The target was a lipoprotein from Pseudomonadota, with the sequence: MRLATIALATALASGCLPARAMPSTFGPVIGNALLCRSHLDNRYFHDYLTTNFAPAYKREGGAYWFKVDATLWGAEVKEVMVSDDSSERVFIGALTESTPEELEAAIRAASGGAFKVADASRFPLRVSNRGSTIAYMNDKSKIYCSKFKSLPVR

The starting design was a 91-residue minibinder, with the sequence: MSIFDFVEQYLKDNGIEDITILAEDDDSRTFGFDARGKYFKLFVLSDDDGNQFAALRMSPSDDNQPEILAAYEGDVDDDIIVAIYEEYIKN

Predicted starting complex, target first:
Amino acid sequence: MRLATIALATALASGCLPARAMPSTFGPVIGNALLCRSHLDNRYFHDYLTTNFAPAYKREGGAYWFKVDATLWGAEVKEVMVSDDSSERVFIGALTESTPEELEAAIRAASGGAFKVADASRFPLRVSNRGSTIAYMNDKSKIYCSKFKSLPVR
Amino acid sequence: MSIFDFVEQYLKDNGIEDITILAEDDDSRTFGFDARGKYFKLFVLSDDDGNQFAALRMSPSDDNQPEILAAYEGDVDDDIIVAIYEEYIKN
């Protein structure tokens, strides 16, 4: 009993380590959201990321930030951000380890989606026909889908 | 008149000068212009499959990443362009 108690305490300490497995649904759920191909709302994505990875580690810039350490379209994804309800902007975004060119090529190969060059400046942008955007910052590509809740009626 | 021609003419009619075409192809065009001390980038897409999208971004006067101000999918027409201008660019 005393030796089992010590072993149990060790097992409990080991069992407290977070499980960071990427679920098989990550591509369809988060990937399609990033491509502006999902009609699910941000509460769903927030709860999905919380349940399958970990609670958001910070709330900054109008978004909940999640560390995911996952793969989308063969690209390494470190973080996903999901807009909170603080503004009219509704968005989901991800930071990838690919260049914009590599990320676009991977998405085209995996899903057939295409991006157009929207800005070729030092802040390059590529935009899909559904409004999914690839931006480049700090040697990483950011892919996001942004929509606003309303526009004044005219 | 195409939506792209409408956008350019509408901006000119409202006193926006020196409009730059930052990118374009058959289905999309990005307009760059100064207004009210800010630099704006307006992307408009309308393809043969009926996909339509518009997004307005604003660059601060420094070298920060452009900030998205508006994004709309579907029904991008003259009225939407006017509404984007009135809400985000004029003021």
């Amino acid at each position: 009993m005393r030796l089992a108690t010590i072993a149990l305490a060790t097992a409990l300490a080991s069992g407290c380590l977070p499980a960071r497995a990427m679920p098989s649904t990550f591509g369809p759920v988060i990937g399609n959201a990033l491509l502006c191909r999902s009609h699910l709302d941000n509460r769903y994505f927030h709860d999905y990321l919380t349940t399958n990875f970990a609670p958001a580690y910070k709330r900054e810039g109008g978004a909940y930030w999640f560390k995911v350490d996952a793969t989308l379209w063969g690209a390494e994804v470190k973080e996903v951000m999901v807009s909170d309800d603080s503004s009219e902007r509704v968005f989901i975004g991800a930071l990838t380890e690919s260049t914009p060119e590599e990320l676009e090529a991977a998405i085209r190969a995996a899903s057939g989606g295409a991006f157009k060059v929207a800005d070729a400046s030092r802040f390059p942008l590529r935009v899909s026909n559904r409004g999914s955007t690839i931006a480049y910052m700090n040697d990483k590509s950011k892919i996001y889908c942004s929509k606003f809740k309303s526009l004044p009626v005219r | 008149m195409s939506i792209f021609d409408f956008v350019e003419q509408y901006l000119k009619d409202n006193g926006i000068e020196d409009i730059t075409i930052l990118a374009e192809d058959d289905d999309s065009r990005t307009f760059g212009f100064d207004a009210r001390g800010k630099y704006f980038k307006l992307f408009v897409l309308s393809d043969d499959d009926g996909n339509q999208f518009a997004a307005l971004r604003m660059s601060p006067s420094d070298d920060n990443q452009p900030e998205i101000l508006a994004a709309y999918e579907g029904d991008v027409d003259d009225d939407i362009i006017v509404a984007i201008y009135e809400e985000y660019i004029k003021n």

The site lay mostly on the target's β-strands and adjoining loops. It combined hydrophobic side chains, including F123, L125, V127 and F148, with charged ones, including K116, D119 and R122. The binder met this surface mainly through five strands and their connecting loops. All structures and effects on binding described here were computed, not measured, and reflect a prediction model's assessment of the interface.

Every mutation was made in the binder, and each variant was compared with the parent sequence, the best design up to that point. Residues numbered above 91 belong to the target, and lower numbers refer to the binder unless stated otherwise.

## Variant 1: R57W

R57, on the binder's fourth strand, lay against target L125 and formed a hydrogen bond with T133. With tryptophan in its place, predicted affinity rose sharply, and R57W was carried forward. The indole kept the L125 contact, reached V127 and formed a hydrogen bond with Y144, while binder I68, A70 and A71 gained contacts nearby. Tryptophan probably suited this patch because it could cover aliphatic side chains and still donate a hydrogen bond.

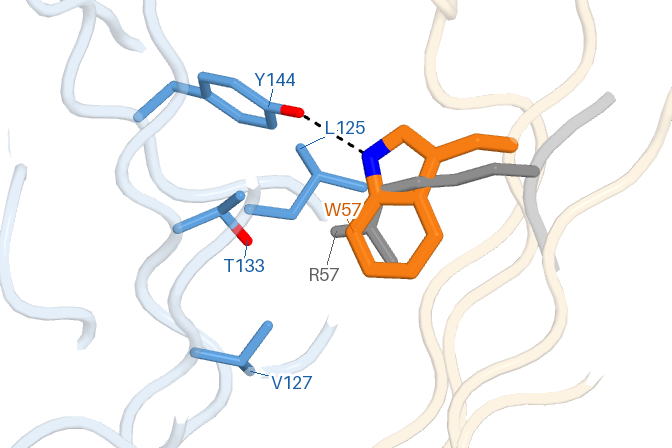
R57W, with the old side chain in gray, the new one in orange and target L125, V127, T133 and Y144 in blue. In every panel, a dashed line is a polar contact in that particular model; the text counts only contacts that most of the models share.

## Variant 2: Q65A

The binder loop residue Q65 rested on target F123 and M137. Truncation to alanine was predicted to be harmless but no improvement, so the parent sequence was kept. Alanine touched the same two residues, suggesting that the glutamine amide added little.

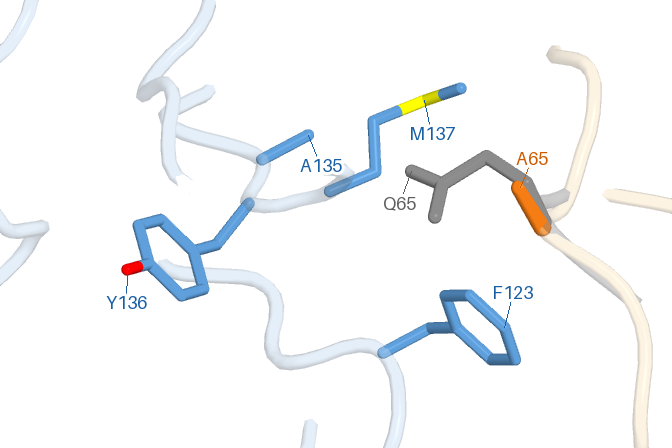
Q65A beside target F123, A135, Y136 and M137.

## Variant 3: T30Y

On the second strand, T30 touched target A118 and formed a hydrogen bond with its backbone. Tyrosine was strongly disfavored by the calculation. Its ring contacted A118 and L125, but the hydrogen bond disappeared, as did the packing of binder K41 against D119. A hydroxyl at the end of a long, rigid side chain apparently could not replace the close-set one of threonine.

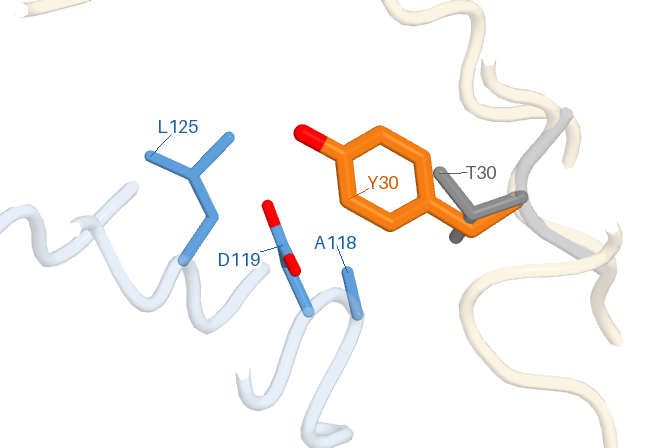
T30Y with target A118, D119 and L125.

## Variant 4: W57V and A71M

This variant shortened W57, which contacted target L125, V127 and Y144, and lengthened A71, which lay against S146. The modelled interaction became much weaker. Neither new residue could be placed reliably, so no contacts could be interpreted. Loss of the indole was a plausible cause, although the effects of the two mutations could not be separated.

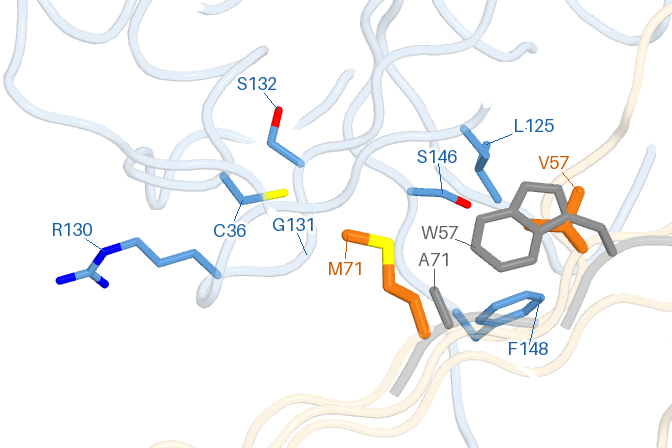
W57V and A71M with target residues including L125, R130, G131, S146 and F148.

## Variant 5: K41Q

K41, on the third strand, lay alongside target D119 and formed a salt bridge with it. Predicted affinity fell when it became glutamine. The amide still formed a hydrogen bond with D119, but a neutral partner was probably less effective than one that complemented the carboxylate's charge.

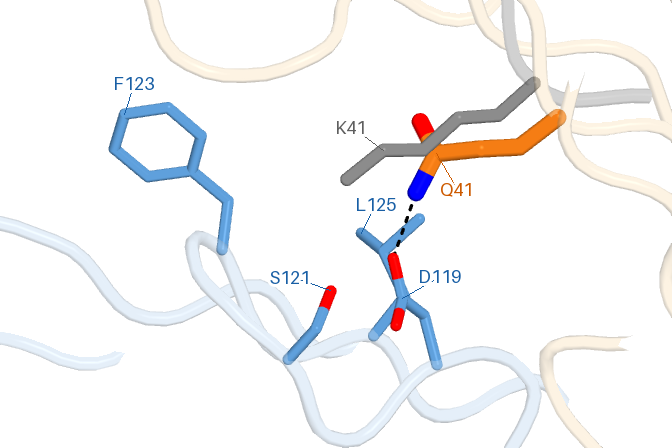
K41Q near target D119, S121, F123 and L125.

## Variant 6: K41V

The same lysine, paired with target D119 in the parent sequence, was next changed to valine. This mutation was predicted to be very harmful. Valine only grazed D119 and L125. The order of lysine, glutamine and valine was consistent with a site that preferred a salt bridge, partly accepted a neutral hydrogen bond and was poorly served by a short nonpolar group.

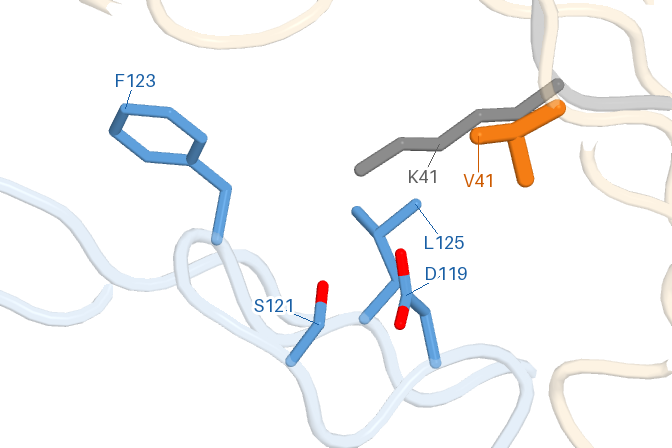
K41V near target D119, S121, F123 and L125.

## Variant 7: A71F

A71, on the fifth strand, touched only target S146. Phenylalanine made the modelled interaction stronger, and A71F joined R57W in the parent sequence. The ring spread across N129, R130, G131 and F148. Covering surface beyond the reach of a methyl group seemingly outweighed losses elsewhere, including the salt bridge from binder D27 to target K116.

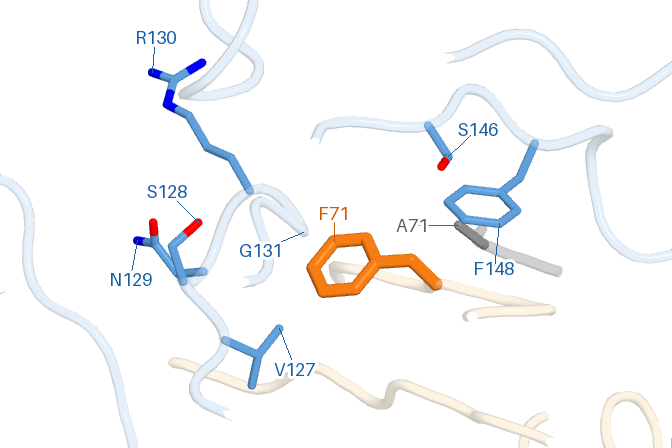
A71F among target residues including N129, R130, G131, S146 and F148.

## Variant 8: E87R

E87, on the binder's second helix, made only glancing contact with target P152. Reversing its charge with arginine was disfavored by the calculation, even though R87 settled against P152 and formed a salt bridge with target E88. Contacts also shifted across the sheet, with binder A23, F43 and W57 each losing a partner. These shifts may have offset the local gain, but the cause was unclear.

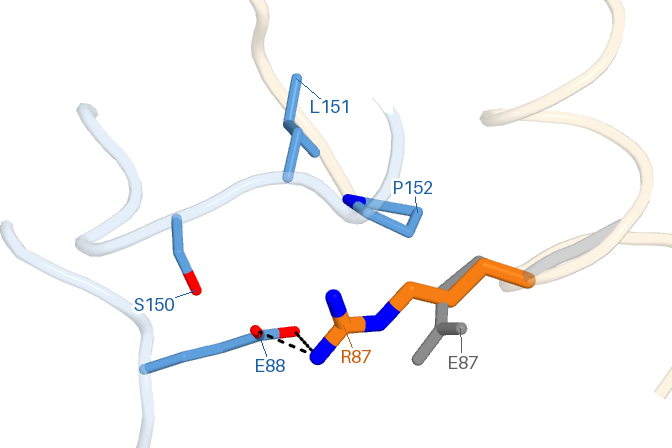
E87R with target E88, S150, L151 and P152, the old binder superimposed on the new pose.

## Variant 9: L22I

L22, on the first strand, rested against target D119. On exchange for its isomer isoleucine, predicted affinity fell. The D119 contact persisted, while binder A23, F43 and W57 lost the same contacts as in the E87R variant and other residues gained some. Branching nearer the backbone may have altered how the sheet sat, but the local contacts offered no explanation.

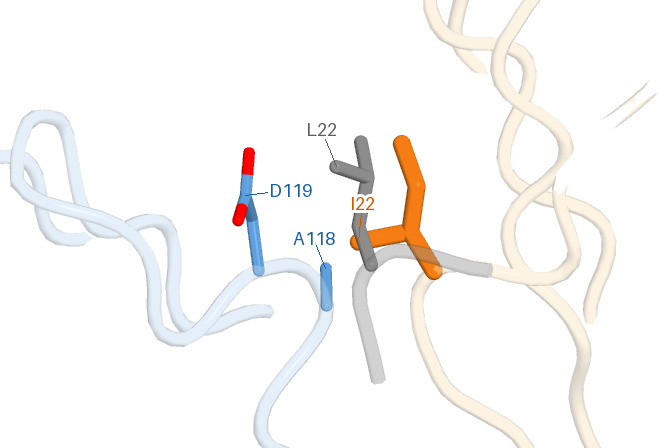
L22I next to target A118 and D119.

## Variant 10: L69I and F71Q

Two fifth-strand residues changed together: L69, which skimmed target F148, and F71, which covered N129, R130, G131 and F148. The modelled interaction was essentially unchanged, and the pair was not adopted. I69 remained peripheral, whereas Q71 lay against F148 and formed a hydrogen bond with the S146 backbone. That bond and the restored salt bridge from binder D27 to K116 may have compensated for the missing ring.

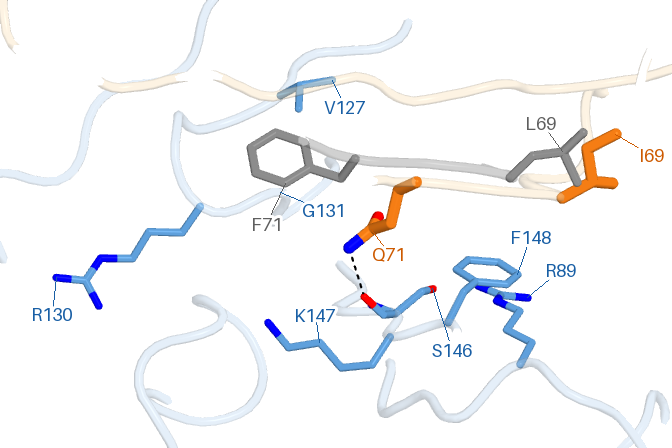
L69I and F71Q with target residues including R89, G131, S146 and F148.

## Variant 11: P66D

P66, in the loop before the fifth strand, contacted target L125. Aspartate was predicted to be harmless, though without benefit, and proline was retained. D66 kept the L125 contact and made a hydrogen bond to Y144 through its own backbone, while binder N64 reached F123. These additions possibly balanced the loss of proline's rigidity.

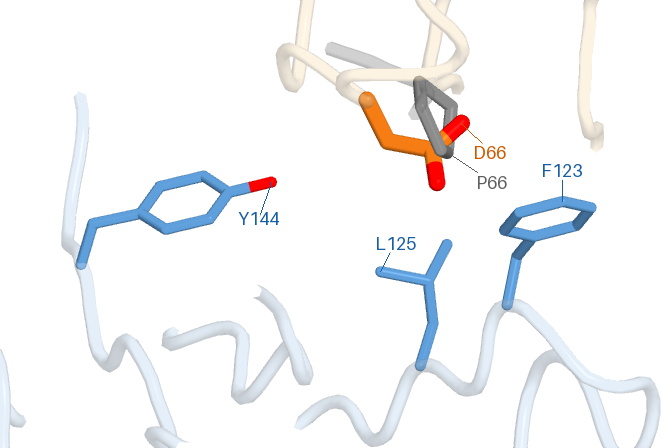
P66D beside target F123, L125 and Y144.

## Variant 12: D63I

In the same loop, D63 only brushed target R122 and F123. Predicted affinity held level with isoleucine, leaving the parent sequence as it was. I63 found no persistent partner on the target, which suggested that this position contributed little in this background.

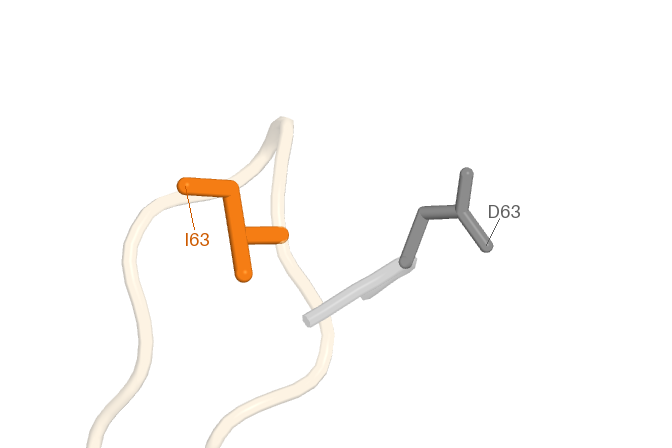
D63I, with the old binder superimposed on the new pose and no target residue near enough to be drawn.

## Variant 13: F71I

F71, whose ring spanned target N129 to G131 and F148, was changed to isoleucine. The modelled interaction got weaker. I71 contacted only G131, so the shorter, branched side chain probably lacked the necessary reach. Unlike glutamine, it also had no polar group to offer the target backbone.

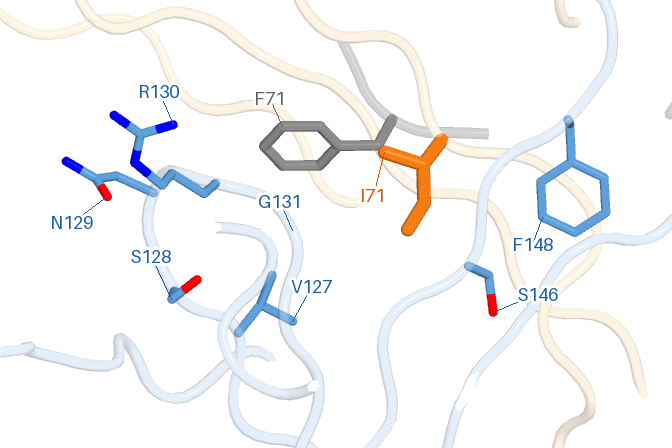
F71I among target residues including N129, R130, G131 and F148.

## Variant 14: L69F

L69, at the edge of target F148, was enlarged to phenylalanine. The calculation neither favored nor disfavored the change, and leucine stayed. The ring made only marginal contact with target R89 and F148, so the added hydrophobic surface appeared to go largely unused.

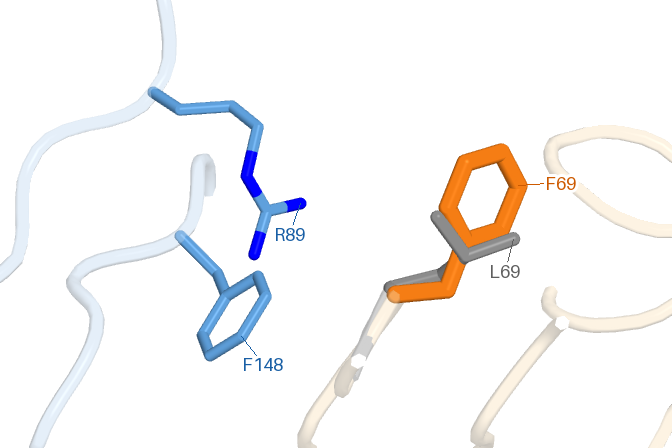
L69F with target R89 and F148.

## Variant 15: F53L and F71Q

F53, on the fourth strand, lay against target V127, S128 and N129, while F71 covered N129 to G131 and F148. When they became leucine and glutamine, respectively, predicted affinity rose, and both mutations entered the parent sequence. L53 touched the target only lightly. Q71 formed hydrogen bonds with the backbones of G131 and S146 and packed against G131 and F148, and binder D27 regained its salt bridge with K116.

Because F71Q had been neutral alongside L69I, the smaller residue at 53 may have let glutamine settle closer to the target backbone. F53L was not examined alone, however, so the gain could be assigned only to the pair.

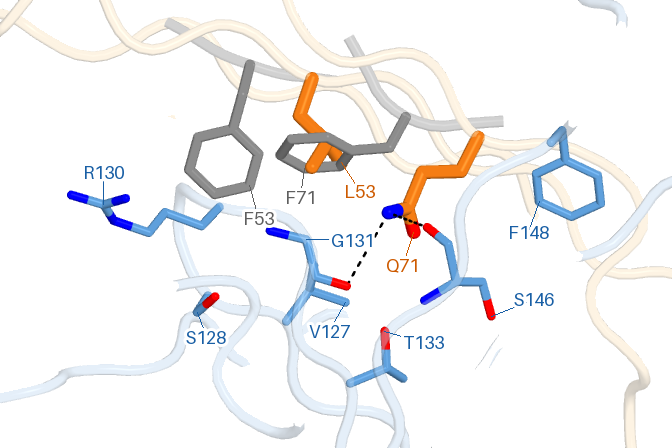
F53L and F71Q with target residues including V127, S128, G131, S146 and F148.

## Variant 16: T30W

T30, still hydrogen-bonded to the backbone of target A118, was replaced with tryptophan. The mutation was predicted to be harmful. The indole contacted V117, A118, L125 and V127, but the backbone bond was lost, along with the salt bridges from binder K41 to D119 and from binder D27 to K116. As with tyrosine, extra aromatic contact seemed a poor exchange for the interactions that threonine allowed.

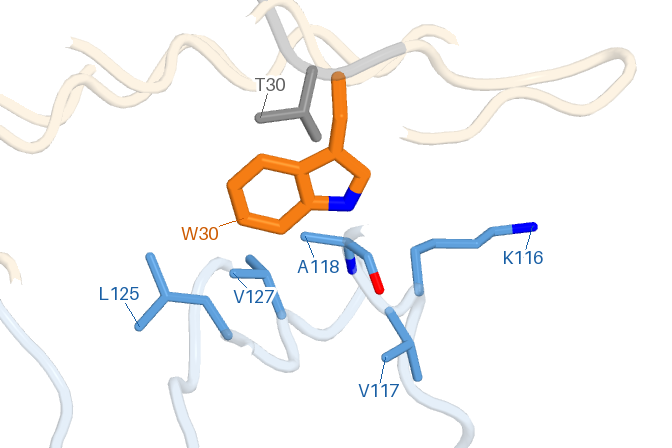
T30W with target K116, V117, A118, L125 and V127.

## Variant 17: W57R

W57, which covered target L125 and V127 and formed a hydrogen bond with Y144, was returned to arginine. Predicted affinity fell steeply. Arginine resumed its original contacts with L125 and T133, and binder I68 drew away from target R89 and Y144. This single reversion indicated that the indole remained important after the changes at 53 and 71.

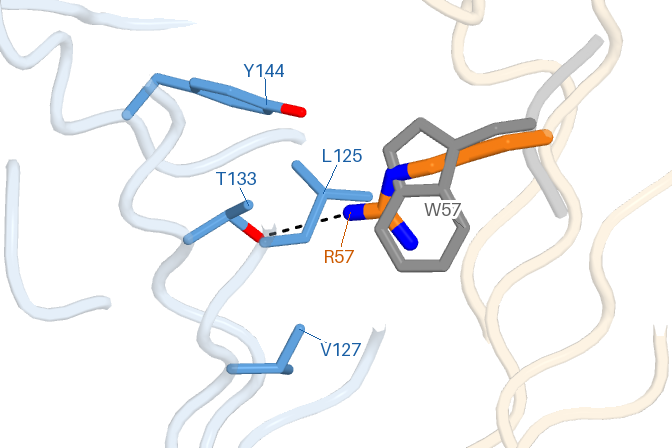
W57R with target L125, V127, T133 and Y144.

## Variant 18: P66L

In this parent sequence, P66 touched both target F123 and L125. Leucine made the modelled interaction far weaker. It retained only L125, while binder Q65 lost F123 and binder D63 lost a salt bridge with R122. Since aspartate had been tolerated, leucine's bulk displacing the loop seemed a likelier cause than the absence of proline itself, although the two mutations had different parents.

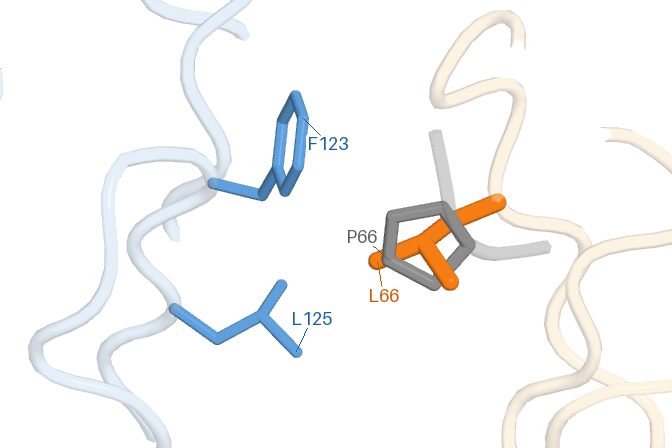
P66L beside target F123 and L125.

## Final design and target preferences

The best design overall was variant 15, which carried F53L, R57W and A71Q relative to the start and had much higher predicted affinity. Its interface was modelled with confidence, and its sequence was: MSIFDFVEQYLKDNGIEDITILAEDDDSRTFGFDARGKYFKLFVLSDDDGNQLAALWMSPSDDNQPEILAQYEGDVDDDIIVAIYEEYIKN

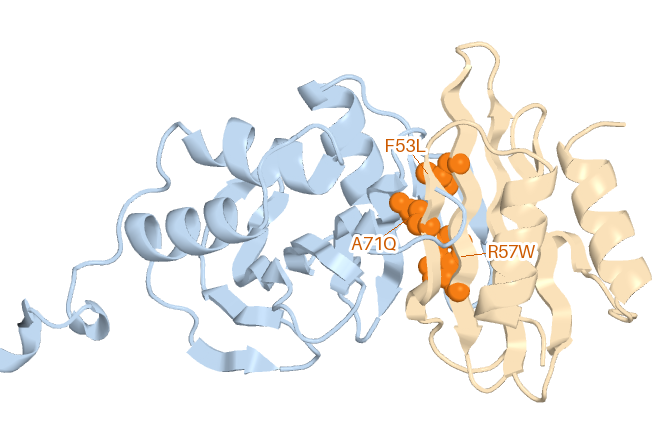
The final complex, with the target in pale blue, the binder in pale orange and side chains that differ from the start as orange spheres.

The predictions favored a binder that combined hydrophobic coverage with well-placed polar groups. The clearest preference was for tryptophan at binder position 57, covering target L125 and V127 within hydrogen-bonding reach of Y144. Threonine was preferred at 30, where it engaged the A118 backbone, and lysine at 41, opposite D119. Position 71 did best with a side chain that reached F148, either phenylalanine or, in the best combination, a glutamine bonded to the target backbone and accompanied by leucine at 53. Proline at 66 suited the loop facing F123 and L125. Binder D25, D27, F43, L45 and I68 also lined the modelled interface but were not varied.

The calculations disfavored large aromatics at 30, neutral replacements at 41, arginine at 57 or 87, isoleucine at 22 or 71, and leucine at 66, and were largely indifferent to the substitutions made at 63, 65 and 69. Added contact alone did not reliably raise predicted affinity, particularly when it displaced the hydrogen bond to the A118 backbone.